# Interface chemistry of a minibinder against a DUF429 protein

The target is a DUF429 domain-containing protein from Pseudomonadota.

Target sequence: MALDVYVGSLTRYHAGEWETVGDKIARERSRQGHAARPRGPAALIEDPAGIHAAVVAWRVGLVQSLGNRIDTPLDWEEAPHAPYFTGRPGWDGFGSLVLWAAYAEHPGRRCPEVLPEEWDSDPVLRRSNAEGYRSRYAHLVRHVELWLPCPFEFTFEGETVDRRRTVVGSTTTLRRQLSELNAATWEASAAAVVGWGRTPPSTAASLELRARYAFAVLSDLVQQATGHKLPMKLDY

Starting binder sequence: MSEEERRKFDRELESLFSEVRAHVEYIERELRDFAVRYRAIIAAGGLGSEEMRELLEEFREFLRYVGYKFRLFGERLRDILAML

In silico complex, binder last:
Amino acid sequence: MALDVYVGSLTRYHAGEWETVGDKIARERSRQGHAARPRGPAALIEDPAGIHAAVVAWRVGLVQSLGNRIDTPLDWEEAPHAPYFTGRPGWDGFGSLVLWAAYAEHPGRRCPEVLPEEWDSDPVLRRSNAEGYRSRYAHLVRHVELWLPCPFEFTFEGETVDRRRTVVGSTTTLRRQLSELNAATWEASAAAVVGWGRTPPSTAASLELRARYAFAVLSDLVQQATGHKLPMKLDY
Amino acid sequence: MSEEERRKFDRELESLFSEVRAHVEYIERELRDFAVRYRAIIAAGGLGSEEMRELLEEFREFLRYVGYKFRLFGERLRDILAML
Repeated sequence: MALDVYVGSLTRYHAGEWETVGDKIARERSRQGHAARPRGPAALIEDPAGIHAAVVAWRVGLVQSLGNRIDTPLDWEEAPHAPYFTGRPGWDGFGSLVLWAAYAEHPGRRCPEVLPEEWDSDPVLRRSNAEGYRSRYAHLVRHVELWLPCPFEFTFEGETVDRRRTVVGSTTTLRRQLSELNAATWEASAAAVVGWGRTPPSTAASLELRARYAFAVLSDLVQQATGHKLPMKLDY
Repeated sequence: MSEEERRKFDRELESLFSEVRAHVEYIERELRDFAVRYRAIIAAGGLGSEEMRELLEEFREFLRYVGYKFRLFGERLRDILAML
């Protein structure tokens, strides 16, 4: 398994009508003459006619549960034919980026050179997640798995369309926080960031190299999500 | 415990059981996929191959993710126990 990121309508995602990163790799290997069998996404809701309705009902429930906490509409278009985008930061890449962000806001603490085995248990990450702490990078450090294409600053606990517990954020806020993270650390040009995304890191890569790759992948995807007004989510 | 608190406790616990069950089903699917891929590499004589190394690195990453999810479930259970 590898951690992917999906940008697109939730209707398309839950219908399974999109090509995964794994499917793209398998298709490329087949075109080169290697034996490969794609593993397409499973439909998470079996009734295609009902999937759009389920997504709309989920969003209505989300608006109701948020009440006055949000002052902008959750009004993106849930078109089944909307474009979609994918990338593969990997679990180690994503974790490296999360730790990079956590350490960037705790300057007295040195970021590890090697990704810890249980990076989610890192004590600096726990400080960024401590109750009452206002993280500069909450949309990375708070276990966010779904970012909605609407402008709000906070994260909140909710459910996905298939009723899984998750933390929800905003694509516009994620995009800003990624930009701020770069400004506070690498100060990399857009061209440099594009270059980081060309080659996945080796299994021996440092935490920083893994974080750079994941940053490039997420920066491209969040730009697509904001530009197209589409949800962004982790895909396992 | 009030009636409202008891209903919240029940909802949280049922949700946790449901998510743990779903995660176990996911693990079973992924293990079947790894087993198929492993056997295909072995059938091609690739025990020491780069393909095998890549598969095992993917499996290590998968195990880290599995561990992460169970740690989150444990934290949720701790919070549920605090409701008592």

Every structure and every effect on binding described here was computed, not measured.

## Step 1: Phe62Met

Predicted binding after Phe62Met, in the binder's helix 2, was on par with that of the start, which remained the working design. Phenylalanine had rested against target Met1, whereas methionine only grazed it, suggesting that this contact contributed little.

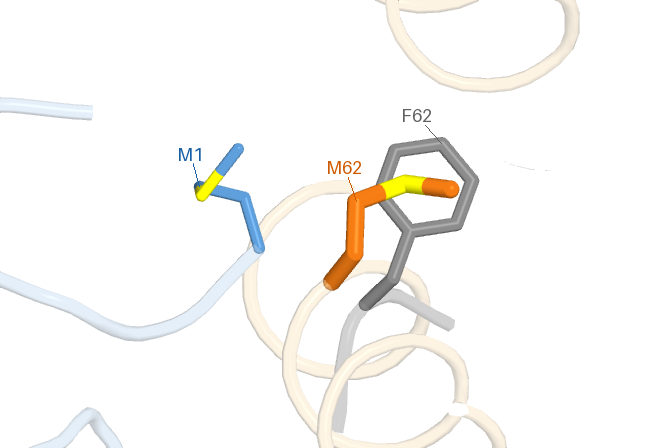
Phe62Met beside target Met1, with the old side chain gray, the new one orange and the target blue. Throughout, dashed lines are the polar contacts of just the one model drawn; a bond that most other predictions lack is treated as absent in the text.

## Step 2: Arg71His

With Arg71His in helix 2, modelled binding came out far weaker, and the edit was dropped. Arginine had formed salt bridges with target Glu118 and Asp120. The variant could not be placed reliably, probably because histidine is too short and too seldom charged to serve this acidic pair.

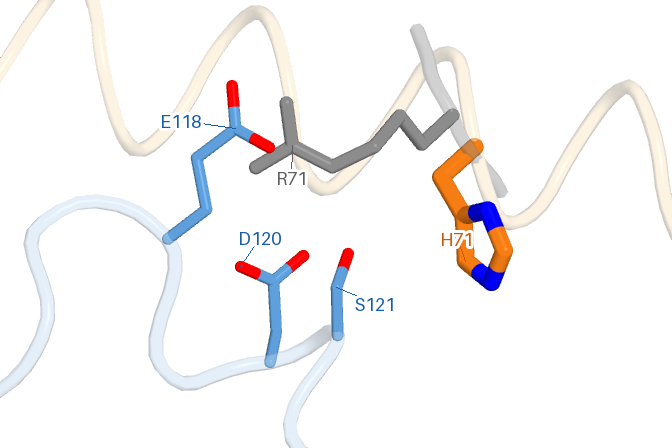
Arg71His near target Glu118, Asp120 and Ser121.

## Step 3: Val36Leu and Arg71Ala

Together, Val36Leu and Arg71Ala pushed predicted binding sharply downward, and neither was kept. No dependable complex emerged. Binder Val36, in helix 1, had lacked a steady partner, so the lost arginine salt bridges were the likelier cause, although the edits were not separated.

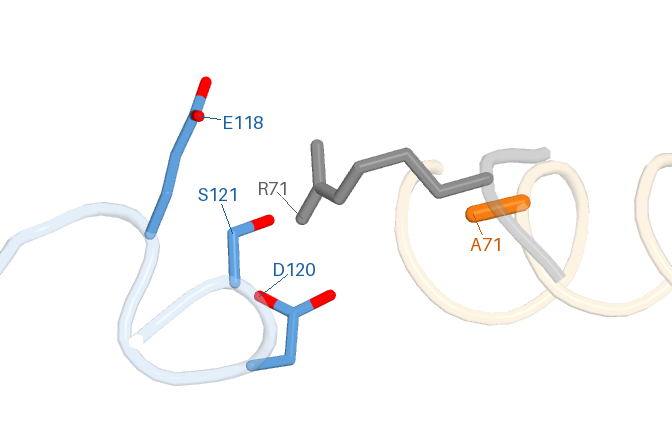
Arg71Ala near target Glu118, Asp120 and Ser121.

## Step 4: Glu19Lys and Phe62Asp

Relative to the working design, Glu19Lys with Phe62Asp seemed to strongly disfavor modelled complex formation, and both were discarded. The binding geometry became uncertain. In helix 1, Glu19 had lain against target Arg164 and Arg165, hydrogen bonding to the latter's backbone. Lysine might be repelled there, while aspartate would poorly suit the target's nonpolar Met1.

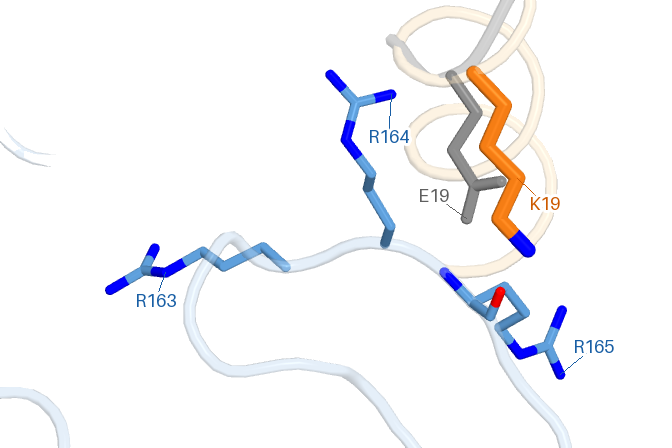
Glu19Lys, laid onto the earlier pose, beside target Arg163, Arg164 and Arg165.

## Step 5: Glu61Gln and Arg64Ser

Glu61Gln and Arg64Ser, both in helix 2, produced tighter predicted binding and entered the working design. Glutamine preserved hydrogen bonds to the backbone of target Trp91 and Asp92 while removing a negative charge beside that aspartate. Serine traded arginine's salt bridges with target Asp92 and Glu117 for a hydrogen bond to Trp91. Either the relieved repulsion or the new bond could have helped.

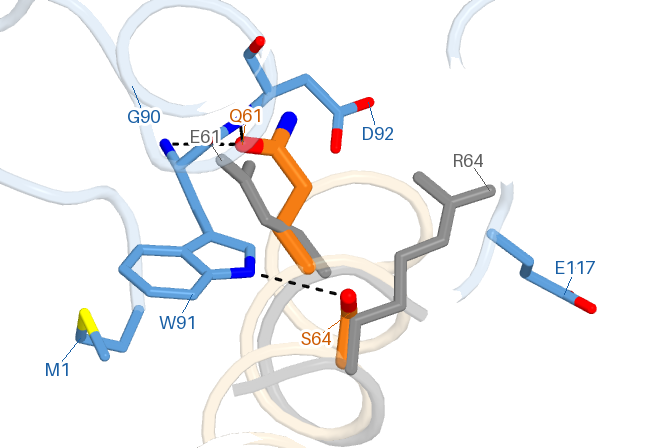
Glu61Gln and Arg64Ser around target Trp91, Asp92 and Glu117.

## Step 6: Arg71Tyr

Computed binding after Arg71Tyr was far worse than that of the working design, so arginine stayed. No convincing bound arrangement was found. Like histidine and alanine, tyrosine apparently could not replace a positive charge reaching target Glu118 and Asp120.

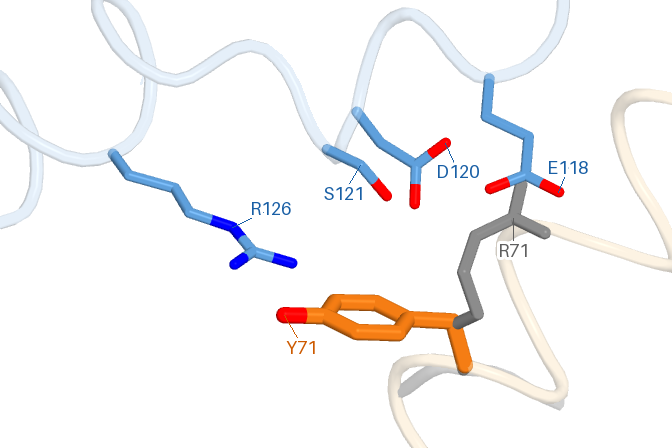
Arg71Tyr, superimposed on the earlier pose, near target Glu118 and Asp120.

## Step 7: Glu30Phe and Glu51Trp

With Glu30Phe in helix 1 and Glu51Trp in helix 2, predicted binding came out about equal, and neither was adopted. Position 30 lost its faint touch on target Met1. Tryptophan exchanged a salt bridge to target Arg29 and a hydrogen bond to target His34 for packing against that histidine, perhaps an even trade.

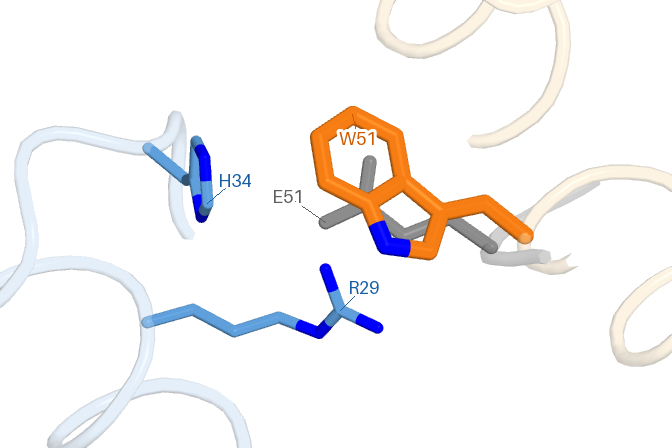
Glu51Trp beside target Arg29 and His34.

## Step 8: Tyr68Asn

Tyr68Asn, in helix 2, drove expected binding steeply downward and was rejected. Tyrosine had nestled against target Trp91, Asp120 and His143, hydrogen bonding to the histidine. The variant had no trustworthy placement, presumably because the small amide could not span the surface the ring had covered.

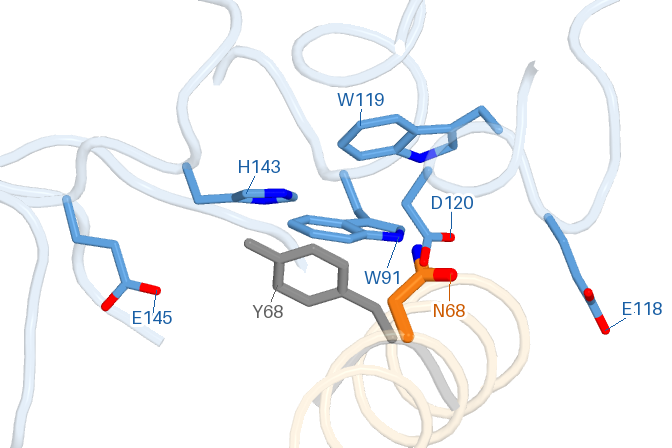
Tyr68Asn, laid onto the earlier pose, among target Trp91, Asp120 and His143.

## Step 9: Tyr65Phe

Relative to the working design, Tyr65Phe in helix 2 seemed to favor predicted complex formation, and it was carried forward. The ring still met target Trp91 and Tyr236, and that tyrosine gained packing from binder His23 and a hydrogen bond from binder Lys69. Removing the hydroxyl may have spared the cost of burying a polar group among aromatic rings.

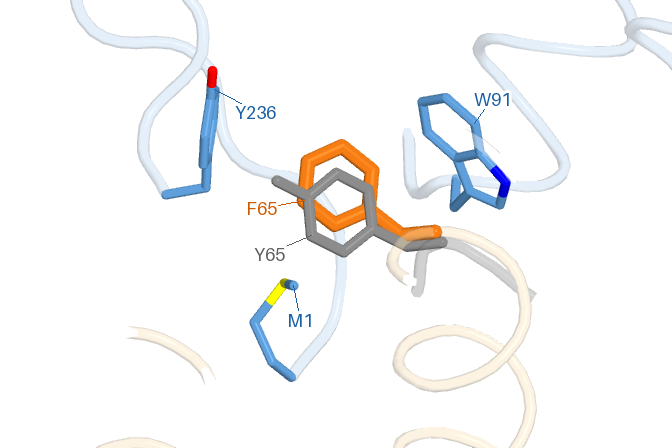
Tyr65Phe among target Met1, Trp91 and Tyr236.

## Step 10: Val36Glu

Val36Glu produced roughly equivalent computed binding and was set aside. Glutamate formed a salt bridge with target Arg39 where valine had made no lasting contact. Such pairs often barely repay the cost of shedding water, which may have applied here.

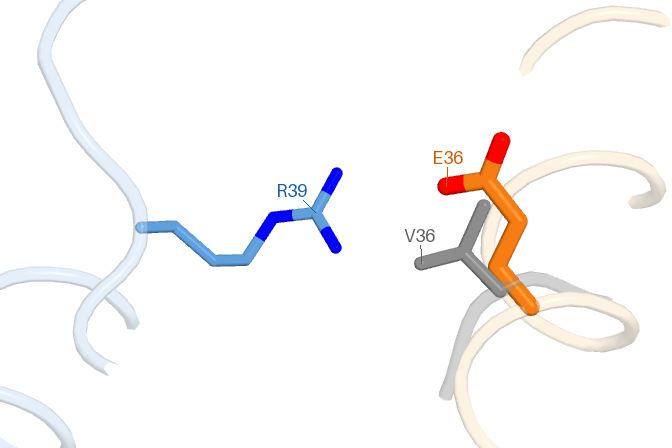
Val36Glu beside target Arg39.

## Step 11: Tyr26Trp

Predicted binding after Tyr26Trp, in helix 1, was better than that of the working design, and the edit was retained. Tyrosine had leaned on target Tyr236 alone, while tryptophan also reached target Met1. The broader ring probably covered this nonpolar patch more fully.

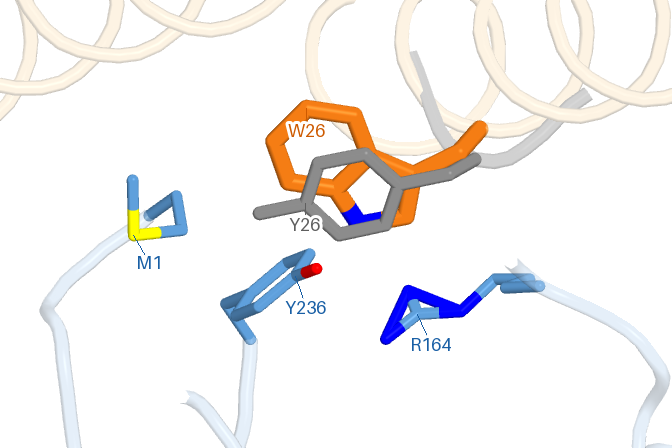
Tyr26Trp near target Met1, Arg164 and Tyr236.

## Step 12: Phe65Tyr and Tyr68Ile

With Phe65Tyr and Tyr68Ile, modelled binding came out much weaker, and both were dropped. Isoleucine touched target Trp119 and Asp120 but lacked tyrosine's contacts with Trp91 and His143. Position 65 regained its hydroxyl and lost contact with target Met1. Steps 8 and 9 suggested that both edits could have contributed.

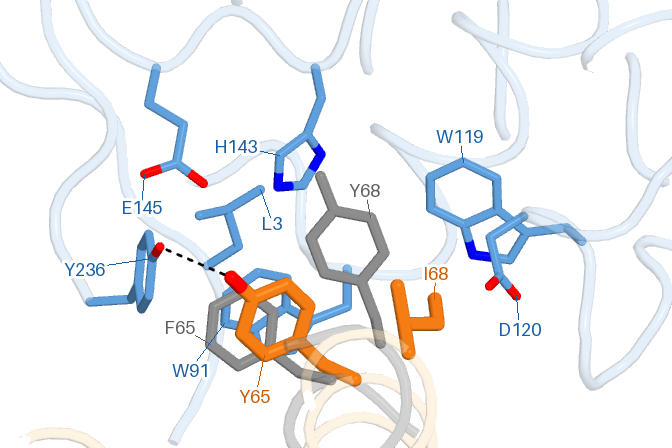
Phe65Tyr and Tyr68Ile among target Trp91, Trp119, Asp120, His143 and Tyr236.

## Step 13: His23Phe

His23Phe, in helix 1, moved predicted binding essentially nowhere and was not kept. Histidine by then had no consistent partner, whereas phenylalanine settled against target Tyr236. The contacts did not explain why this brought no benefit.

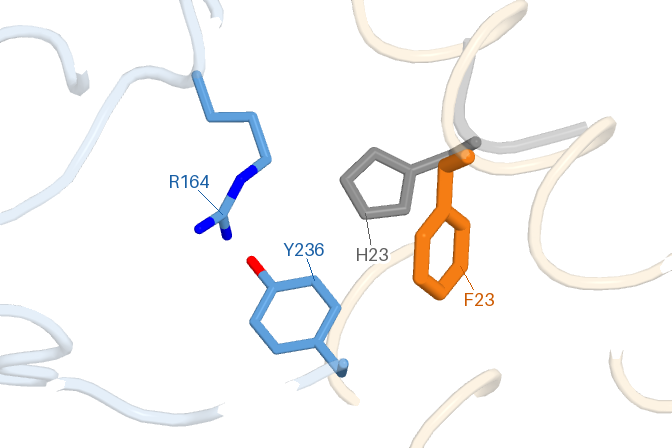
His23Phe near target Arg164 and Tyr236.

## Step 14: Phe34Val and Gln61His

Relative to the working design, Phe34Val in helix 1 with Gln61His seemed to greatly disfavor computed complex formation, so neither stayed. Valine gave up only a marginal contact with target Met1. Histidine hydrogen bonded to target Asp92 but lost glutamine's bonds to the backbone of Trp91 and Asp92, a plausible though unisolated cause.

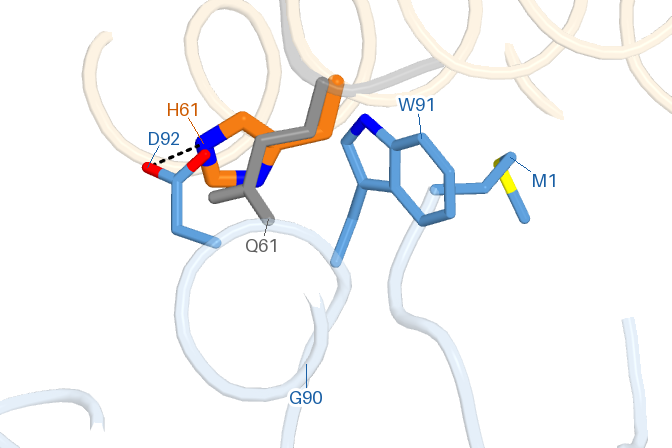
Gln61His beside target Gly90, Trp91 and Asp92.

## Step 15: Arg60Lys and Phe65Tyr

Arg60Lys and Phe65Tyr, both in helix 2, produced far looser predicted binding and were discarded. Lysine scarcely reached target Asp92, with which arginine had formed a salt bridge. Binder Tyr65 kept the ring's packing partners, but binder Lys69 lost its hydrogen bond to target Tyr236. The missing bridge and the restored hydroxyl may both have mattered.

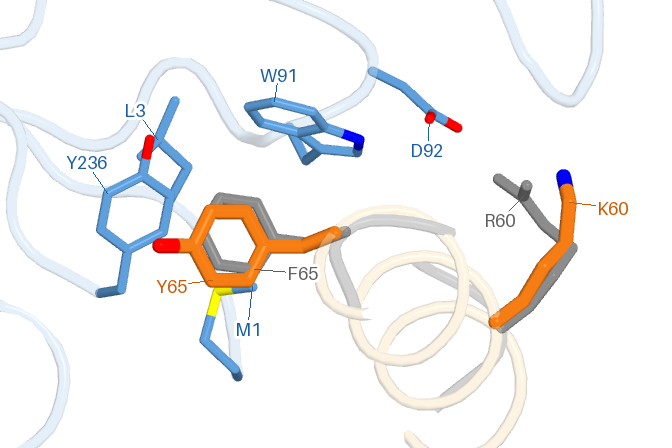
Arg60Lys and Phe65Tyr around target Met1, Trp91, Asp92 and Tyr236.

## Step 16: Glu19Asp and Asp79Arg

Expected binding after Glu19Asp and Asp79Arg was better than that of the working design, which took on both. The shorter Asp19 still contacted target Arg164 and the backbone of Arg165. In helix 2, Arg79 replaced an unengaged aspartate and formed a salt bridge with target Glu157, despite lying near the positive Arg165. That bridge may have helped, but neither edit was tested alone.

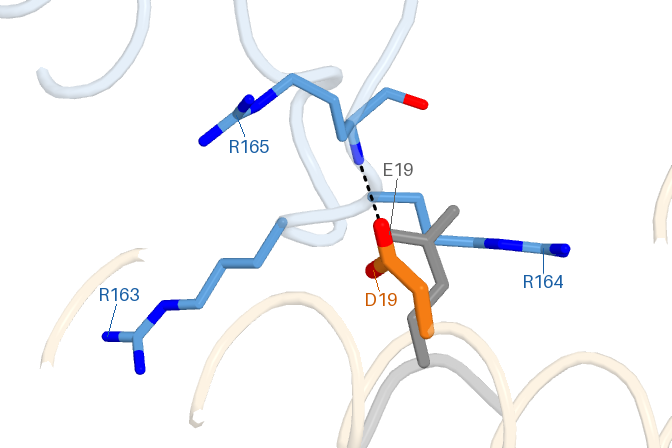
Glu19Asp beside target Arg163, Arg164 and Arg165.

## Step 17: His23Phe and Ile41Leu

With His23Phe and Ile41Leu, both in helix 1, predicted binding came out about equal, leaving the working design unchanged. Phenylalanine again added contact with target Tyr236 without evident benefit, and neither residue at binder position 41 steadily engaged the target.

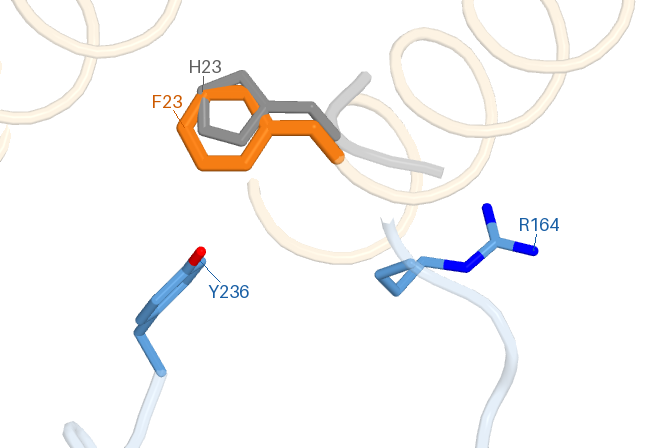
His23Phe near target Arg164 and Tyr236.

## What this target wants from a binder

The best design came from step 16 and was predicted to bind far better than the start. It carried Glu19Asp, Tyr26Trp, Glu61Gln, Arg64Ser, Tyr65Phe and Asp79Arg.

Final binder sequence: MSEEERRKFDRELESLFSDVRAHVEWIERELRDFAVRYRAIIAAGGLGSEEMRELLEEFRQFLSFVGYKFRLFGERLRRILAML

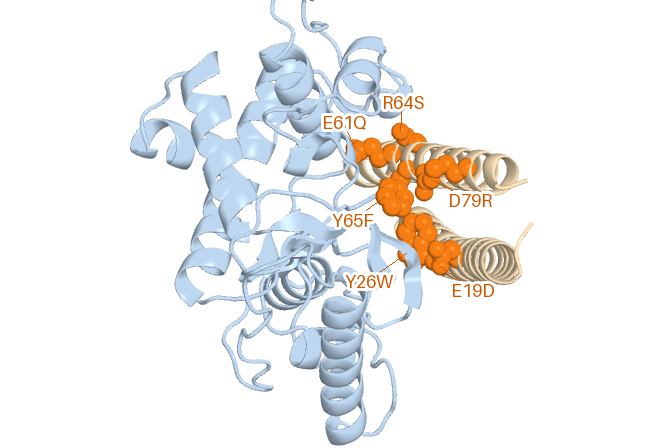
The final complex, with the target pale blue, the binder pale orange and side chains differing from the start as orange spheres.

The predictions favored an aromatic center: binder Trp26 and Phe65 over the patch formed by target Met1, Trp91 and Tyr236, and binder Tyr68 against target Trp91 and His143. Beside it, they preferred the neutral pair Gln61 and Ser64, which hydrogen bonded around target Trp91 and Asp92.

Around that center, they favored complementary charges, most clearly binder Arg71 facing target Glu118 and Asp120. Support for binder Arg60 at target Asp92, binder Arg79 at target Glu157 and binder Asp19 near target Arg164 and Arg165 came only from paired edits.

The predictions argued against replacing binder Arg71, shrinking Tyr68 or restoring the hydroxyl at position 65. Less conclusively, they disfavored lysine at 19, histidine at 61 and aspartate at 62. New contacts from binder positions 23, 36 and 51 brought no clear predicted gain.